# Varying a minibinder against a Nostoc YcfA family protein

The starting design is an 89-residue minibinder that lays its first helix across the strands and a helix of its target, a YcfA family protein from Nostoc.

Target sequence: MSQQDKLLDKILSGTSDTDIPFAQLWQLLYTLGFEERIRGDHRIFVKADVEEILNLQHKKGKAKSYQIKQVRAVILKYKLGSKNNVSV

Starting binder: QNPYVITEEDLKGLSISEKADIYGNAYSAPLMRLVKKLAKKGDKEAQRIYNYYKKYNNDDYFKALGAFAAKNVKDPEAKKVFEEALKLQ

Folding the sequences together gives this model.
Amino acid sequence: MSQQDKLLDKILSGTSDTDIPFAQLWQLLYTLGFEERIRGDHRIFVKADVEEILNLQHKKGKAKSYQIKQVRAVILKYKLGSKNNVSV
Amino acid sequence: QNPYVITEEDLKGLSISEKADIYGNAYSAPLMRLVKKLAKKGDKEAQRIYNYYKKYNNDDYFKALGAFAAKNVKDPEAKKVFEEALKLQ
Repeated sequence: MSQQDKLLDKILSGTSDTDIPFAQLWQLLYTLGFEERIRGDHRIFVKADVEEILNLQHKKGKAKSYQIKQVRAVILKYKLGSKNNVSV
Repeated sequence: QNPYVITEEDLKGLSISEKADIYGNAYSAPLMRLVKKLAKKGDKEAQRIYNYYKKYNNDDYFKALGAFAAKNVKDPEAKKVFEEALKLQ
């Protein structure tokens, strides 16, 4: 299981929205097919057929919990992690 | 419309610029839907915003979208944040 797969599972489980490095979050979004646009200290993530635009300010090292919540909500809404499709 | 409810804990300790990022992400989908709708109807402000977006003119896009959001978002807390963020430009 790749580092990105482990991060995706962590984010989707909702077990912790802390201690997630920005670099890993950005790489995950890239792996999920998001296009990155740069604006100063922000990275802007867009994807075809995803209506949301994720404007993520780079601070220090780790993503804020609200950034993780917003990313998780988009992944779930558009089923971007659906290869791990687990039905009840 | 909002993919999640923004809580007081989400906003704790954040600058106005950071709060504008949070609300901007949360409302980006409905705001862009409104931009596209109004641009089709000939609204010049909406057409400029959409053109900035398509041409990767990110600075002008976020400035124009911020002003548009301050006028058009219904959530009074988000509206206040967008209005305050405009004063910092």

Residues belong to the binder unless marked as the target's. In helix 1, N25 and S28 hydrogen-bond to the target's backbone. The loop before it reaches the target helix carrying Y66 and Q70, while helices 2 and 3 cover target R37, R39, I44 and I53.

All structures and binding outcomes here come from computation, not measurement. Each trial modifies the incumbent, the best design so far.

## Trial 1: Y4→P and Y56→F

Problem: What happens when two loop tyrosines become proline and phenylalanine?

Solution: Computed binding holds steady, and the start remains the incumbent. P4 gives up tyrosine's contacts with target Q70 and A73. F56 still touches target E35 and R37 but cannot hydrogen-bond to E35. Neither hydroxyl appears essential here.

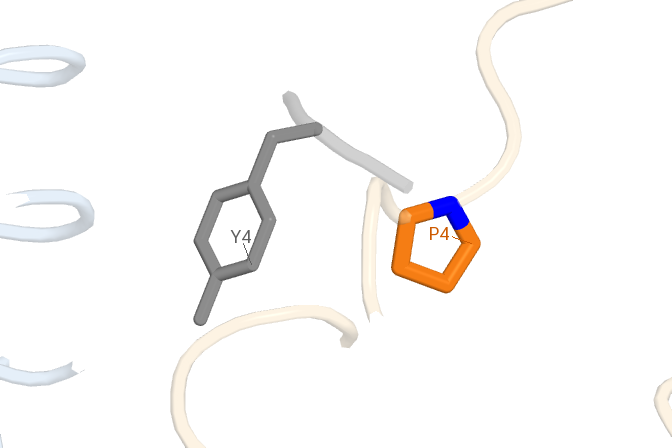
Y4→P, with the old binder laid onto the new pose, shows the old side chain in gray and the new in orange; target residues, blue elsewhere, are too distant to draw. Only one of the repeated predictions is pictured each time, with dashes for its possible hydrogen bonds; the description keeps to bonds found in a majority of the models.

## Trial 2: R33→Y

Problem: How does tyrosine compare with arginine in helix 1?

Solution: Computed binding goes down. R33 forms a salt bridge with target E51, whereas neutral tyrosine finds no lasting partner. The charge pairing probably matters, and R33 stays.

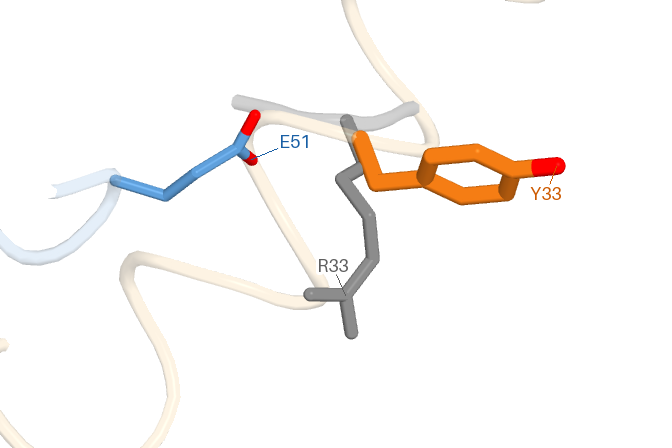
R33→Y is shown beside target E51.

## Trial 3: A29→K and F62→D

Problem: What comes of adding charges to helices 1 and 3?

Solution: Computed binding goes down sharply, so both are discarded. A29 had rested against target E51 and E52, and F62 against target R39, I44 and N55. The variant cannot be placed reliably, so crowding or lost aromatic packing are only possible explanations.

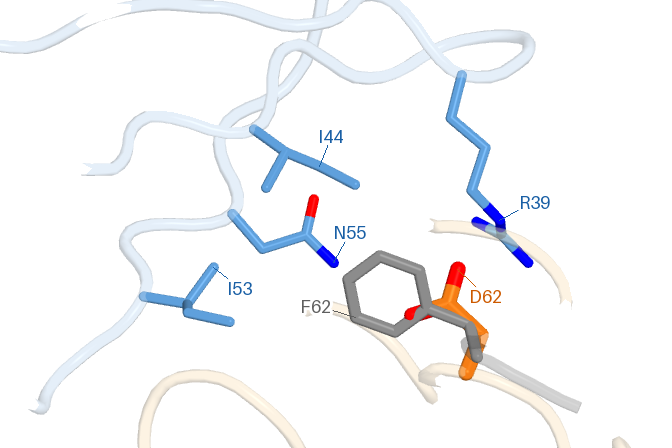
F62→D appears with target R39, I44, I53 and N55.

## Trial 4: Y61→F

Problem: Does removing a hydroxyl from helix 3 matter?

Solution: Computed binding goes up, and F61 joins the incumbent. Both rings touch target I53, whose hydrocarbon side chain may prefer the less polar neighbor. Loop contacts also shift, with V5 and I6 reaching target Y66, so the cause may not be local.

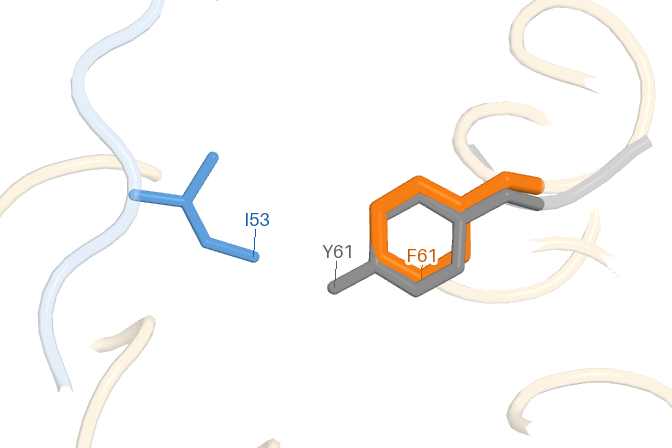
Y61→F is shown beside target I53.

## Trial 5: I6→Y and I22→P

Problem: What if two isoleucines become tyrosine and proline?

Solution: Computed binding drops steeply, and the incumbent stands. Both isoleucines had touched target Y66, and the backbone of I22 hydrogen-bonded to target Q70. No dependable pose emerges. Proline may distort helix 1, though its effect cannot be separated from tyrosine's.

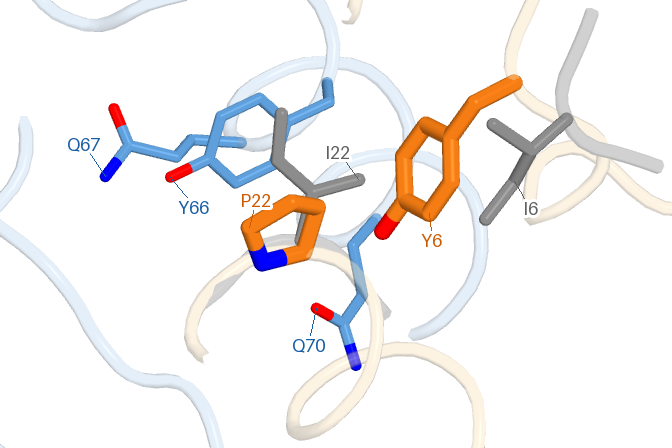
I22→P and I6→Y appear with target Y66, Q67 and Q70.

## Trial 6: D10→I and E18→Y

Problem: How does the binder respond to trading two acids for neutral residues?

Solution: Computed binding goes far down, so both acids stay. D10 had touched target Y66 and paired with target K69, while E18 only grazed target Q57 and K64. The variant's placement is uncertain, but isoleucine cannot keep the salt bridge, a plausible cost.

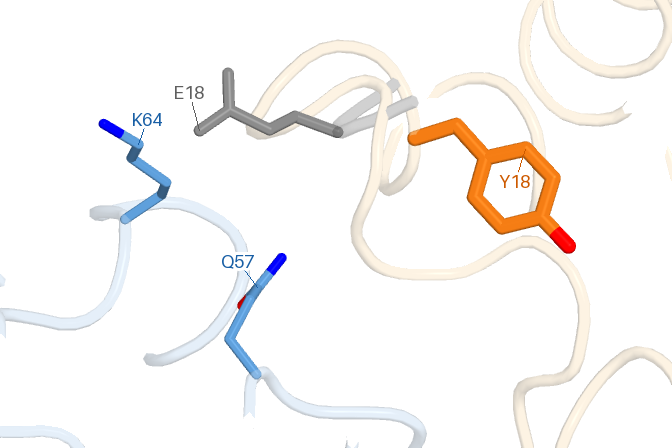
E18→Y, laid onto the earlier pose, appears with target Q57 and K64.

## Trial 7: Y4→T and I22→A

Problem: What do smaller side chains do at these positions?

Solution: Computed binding rises, and both replacements carry forward. T4 touches target Q70, where the incumbent's Y4 reached target E52 and A73. A22 preserves the contact with target Y66 and the backbone hydrogen bond to target Q70. Isoleucine's bulk seems unnecessary, but neither replacement earns sole credit.

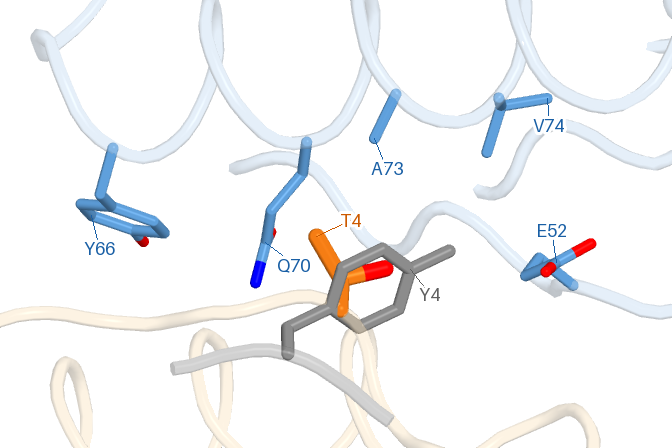
Y4→T is shown among target E52, Y66, Q70, A73 and V74.

## Trial 8: L14→F and F62→D

Problem: What if the loop gains a ring while helix 3 trades one for an acid?

Solution: Computed binding goes down, and neither is kept. F14 retains leucine's contacts with target K64 and Y66. D62 forms a salt bridge with target R39 but leaves target I44 and N55, while D59 loses its own bridge to that arginine. The binder seemingly sacrifices packing just to relocate a charge pair.

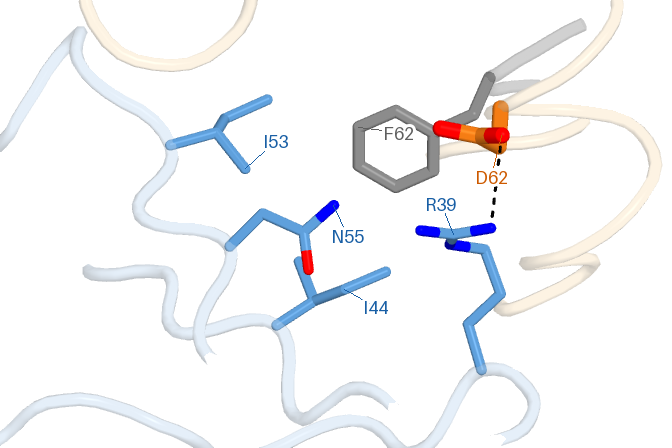
F62→D is drawn with target R39, I44, I53 and N55.

## Trial 9: S28→L and A29→R

Problem: How do larger residues fare in mid-helix?

Solution: Computed binding falls heavily, leaving the incumbent in place. S28 had hydrogen-bonded to the backbone of target I53, with A29 against target E51 and E52. Leucine cannot make that bond and both newcomers may crowd the surface, but there is no trustworthy pose to check.

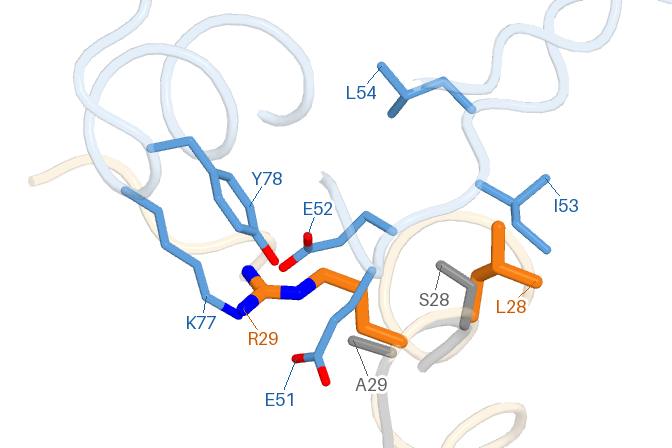
A29→R and S28→L, laid onto the earlier pose, appear with target E51, E52, I53, L54, K77 and Y78.

## Trial 10: L14→V

Problem: What does shortening this loop side chain do?

Solution: It sends computed binding down, so L14 stays. Leucine spans target K64 and Y66, whereas valine reaches only the lysine. New contacts, from L11 to target Y66 and E18 to target K64, apparently do not compensate.

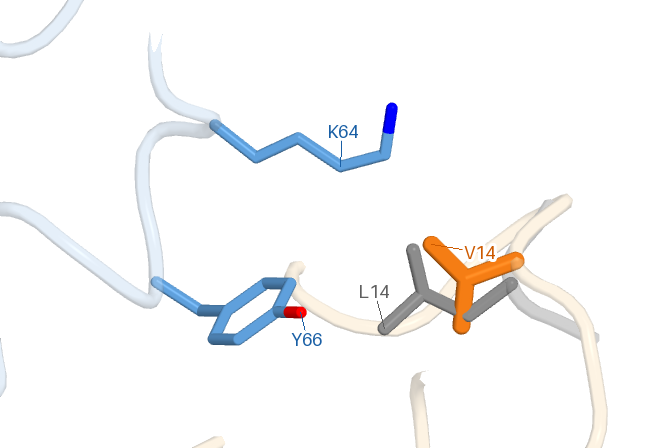
L14→V is shown with target K64 and Y66.

## Trial 11: T4→I and N58→F

Problem: What happens when two polar residues turn hydrophobic?

Solution: Computed binding goes up sharply, making this the incumbent. I4 adds target A73 to threonine's contact with target Q70. F58 lies against target R37 and I44, giving up asparagine's contact with target R39 and hydrogen bond to the target I38 backbone.

Nearby, Y56 gains target V46 and F62 gains target I53. Broader burial of nonpolar surface is a likely explanation, though each replacement's share is unknown.

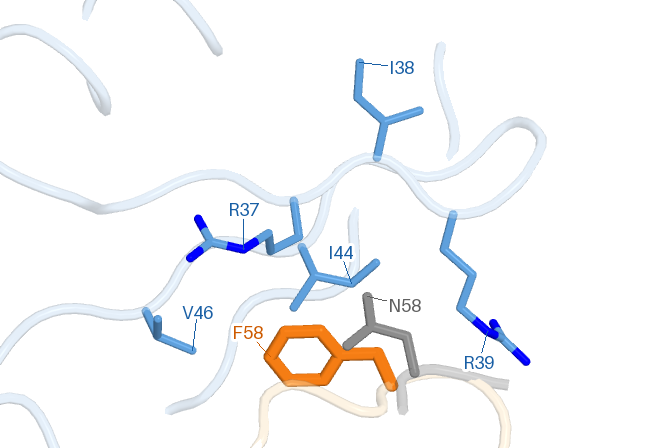
N58→F appears with target R37, I38, R39, I44 and V46.

## Trial 12: D21→H

Problem: How does histidine compare with aspartate in helix 1?

Solution: Computed binding declines, and D21 is retained. H21 still touches target H42 but loses the hydrogen bond to it, suggesting that the compact carboxylate is the better-placed acceptor.

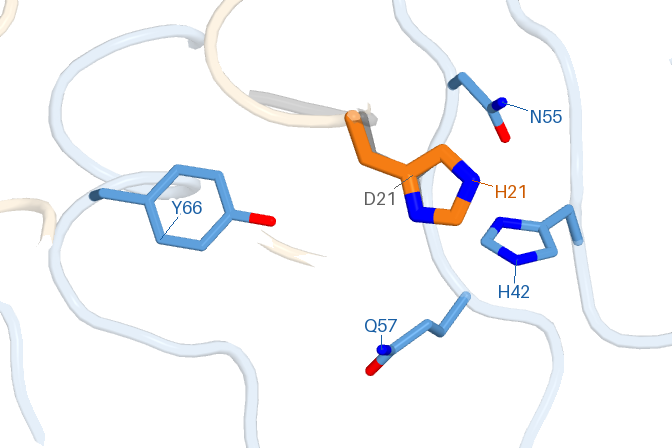
D21→H is drawn with target H42, N55, Q57 and Y66.

## Trial 13: L14→Y and A22→W

Problem: What follows from introducing two large aromatics?

Solution: Computed binding goes down steeply, and both are dropped. Each still touches target Y66, and W22 adds packing against target Q70. Farther off, F62 loses target I53, hinting that the added bulk shifts the binder.

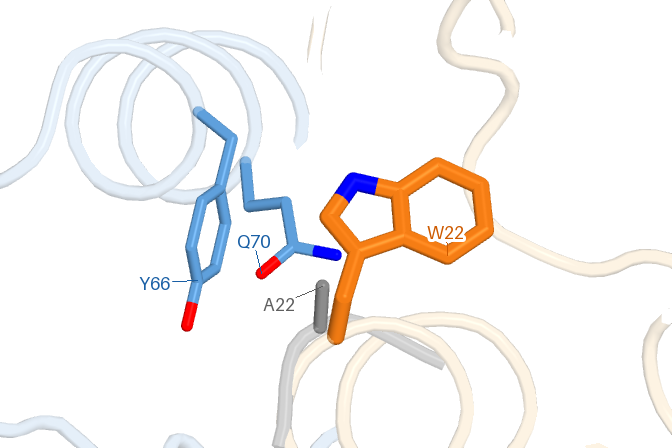
A22→W is shown beside target Y66 and Q70.

## Trial 14: A29→V

Problem: Does a modest size increase matter here?

Solution: Computed binding is essentially unchanged, so A29 stays. Valine meets target E51 and E52 just as alanine does, suggesting some spare room but little reward for filling it.

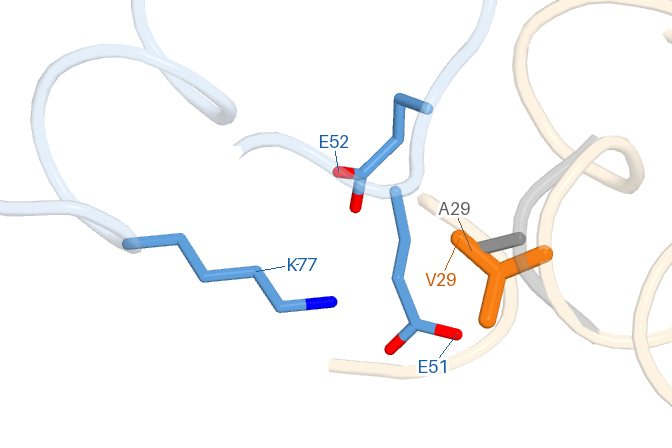
A29→V appears with target E51, E52 and K77.

## Trial 15: E18→V and S28→W

Problem: What if helix 1 becomes more hydrophobic?

Solution: Computed binding plunges, and the incumbent holds. V18 exchanges a salt bridge with target K59 for contact with target Y66. W28 only brushes target I53 and loses serine's hydrogen bond to its backbone. Either lost polar link could contribute.

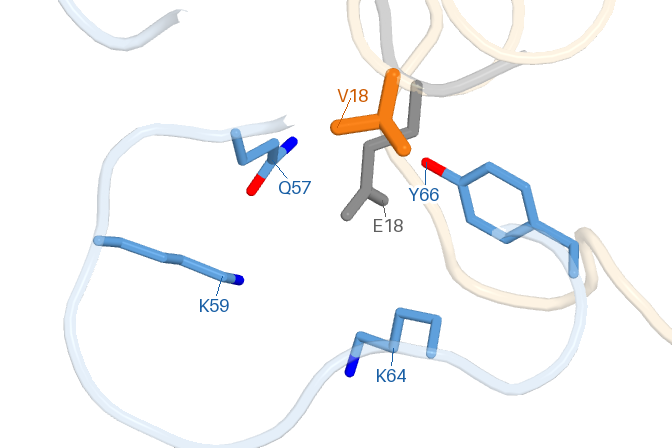
E18→V is shown among target Q57, K59, K64 and Y66.

## Trial 16: I4→H and F58→M

Problem: How do histidine and methionine serve at these sites?

Solution: Computed binding goes down a long way, so I4 and F58 remain. H4 lets go of target Q70 and A73. M58 keeps target R37 but trades target I44 for R39, and Y56 loses target V46. This fits a preference for nonpolar packing at one or both sites.

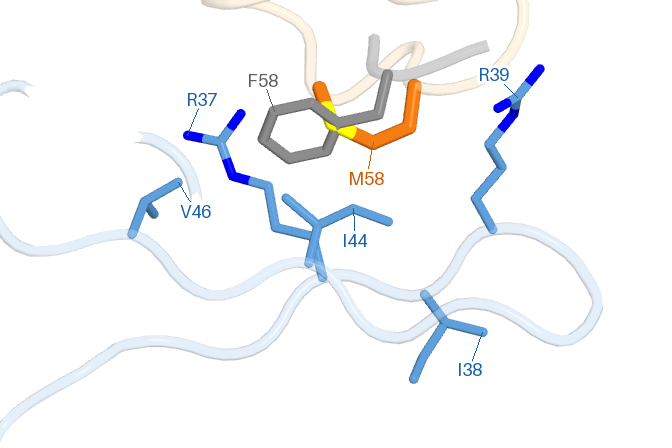
F58→M is drawn with target R37, I38, R39, I44 and V46.

## Trial 17: L14→E

Problem: What does an acid do at this loop position?

Solution: Computed binding goes down, and leucine is kept. E14 maintains contact with target Y66 and adds a salt bridge to target K64, so the contacts do not explain the result. Stripping water from the charge may be costly.

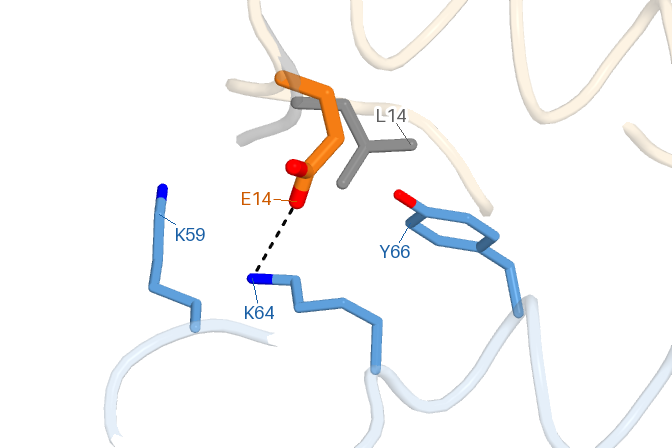
L14→E appears with target K59, K64 and Y66.

## Trial 18: N25→Q and D59→E

Problem: What happens when two polar side chains each grow by one carbon?

Solution: Computed binding falls sharply, and neither carries forward. Q25 keeps asparagine's hydrogen bonds, but its packing moves from target N55 to Q70. E59 keeps the salt bridge to target R39 without nestling against it. F62 also loses target I53 and N55, so extra length may disturb the surrounding fit.

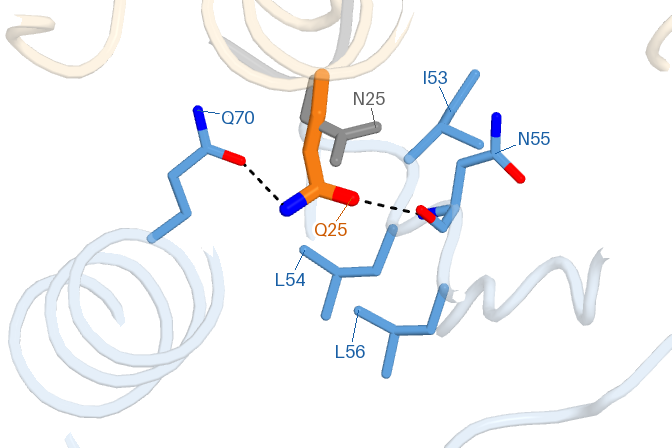
N25→Q is shown with target I53, L54, N55, L56 and Q70.

## The final design

The best design comes from trial 11 and carries Y4→I, I22→A, N58→F and Y61→F. Its computed binding is far above the start's, and its interface is confidently predicted.

Final binder: QNPIVITEEDLKGLSISEKADAYGNAYSAPLMRLVKKLAKKGDKEAQRIYNYYKKYNFDDFFKALGAFAAKNVKDPEAKKVFEEALKLQ

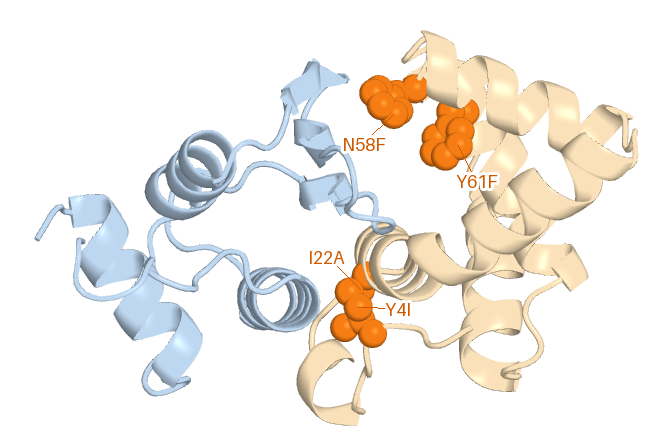
The final complex shows the target in pale blue and the binder in pale orange, with side chains that differ from the start as orange spheres.

## What this target wants

The predictions favor aromatic cover over target R37, I44 and I53, supplied by F58, F61 and F62. Along the target helix, they favor I4 against target Q70 and A73, with L14 and a small A22 against target Y66. Of these, only positions 14 and 61 are tested alone.

Polar contacts appear to need the right reach: D21 to target H42, and N25 and S28 to the target's backbone. R33 supplies a positive partner for target E51, while the acids D10, E18 and D59 meet target K69, K59 and R39, respectively.

The predictions disfavor removing the D21 hydrogen bond or R33 salt bridge, and putting valine or glutamate at position 14. Paired replacements also caution against proline or tryptophan at 22, bulk at 28, long basic residues at 29, aspartate at 62, and lengthening 25 and 59 together.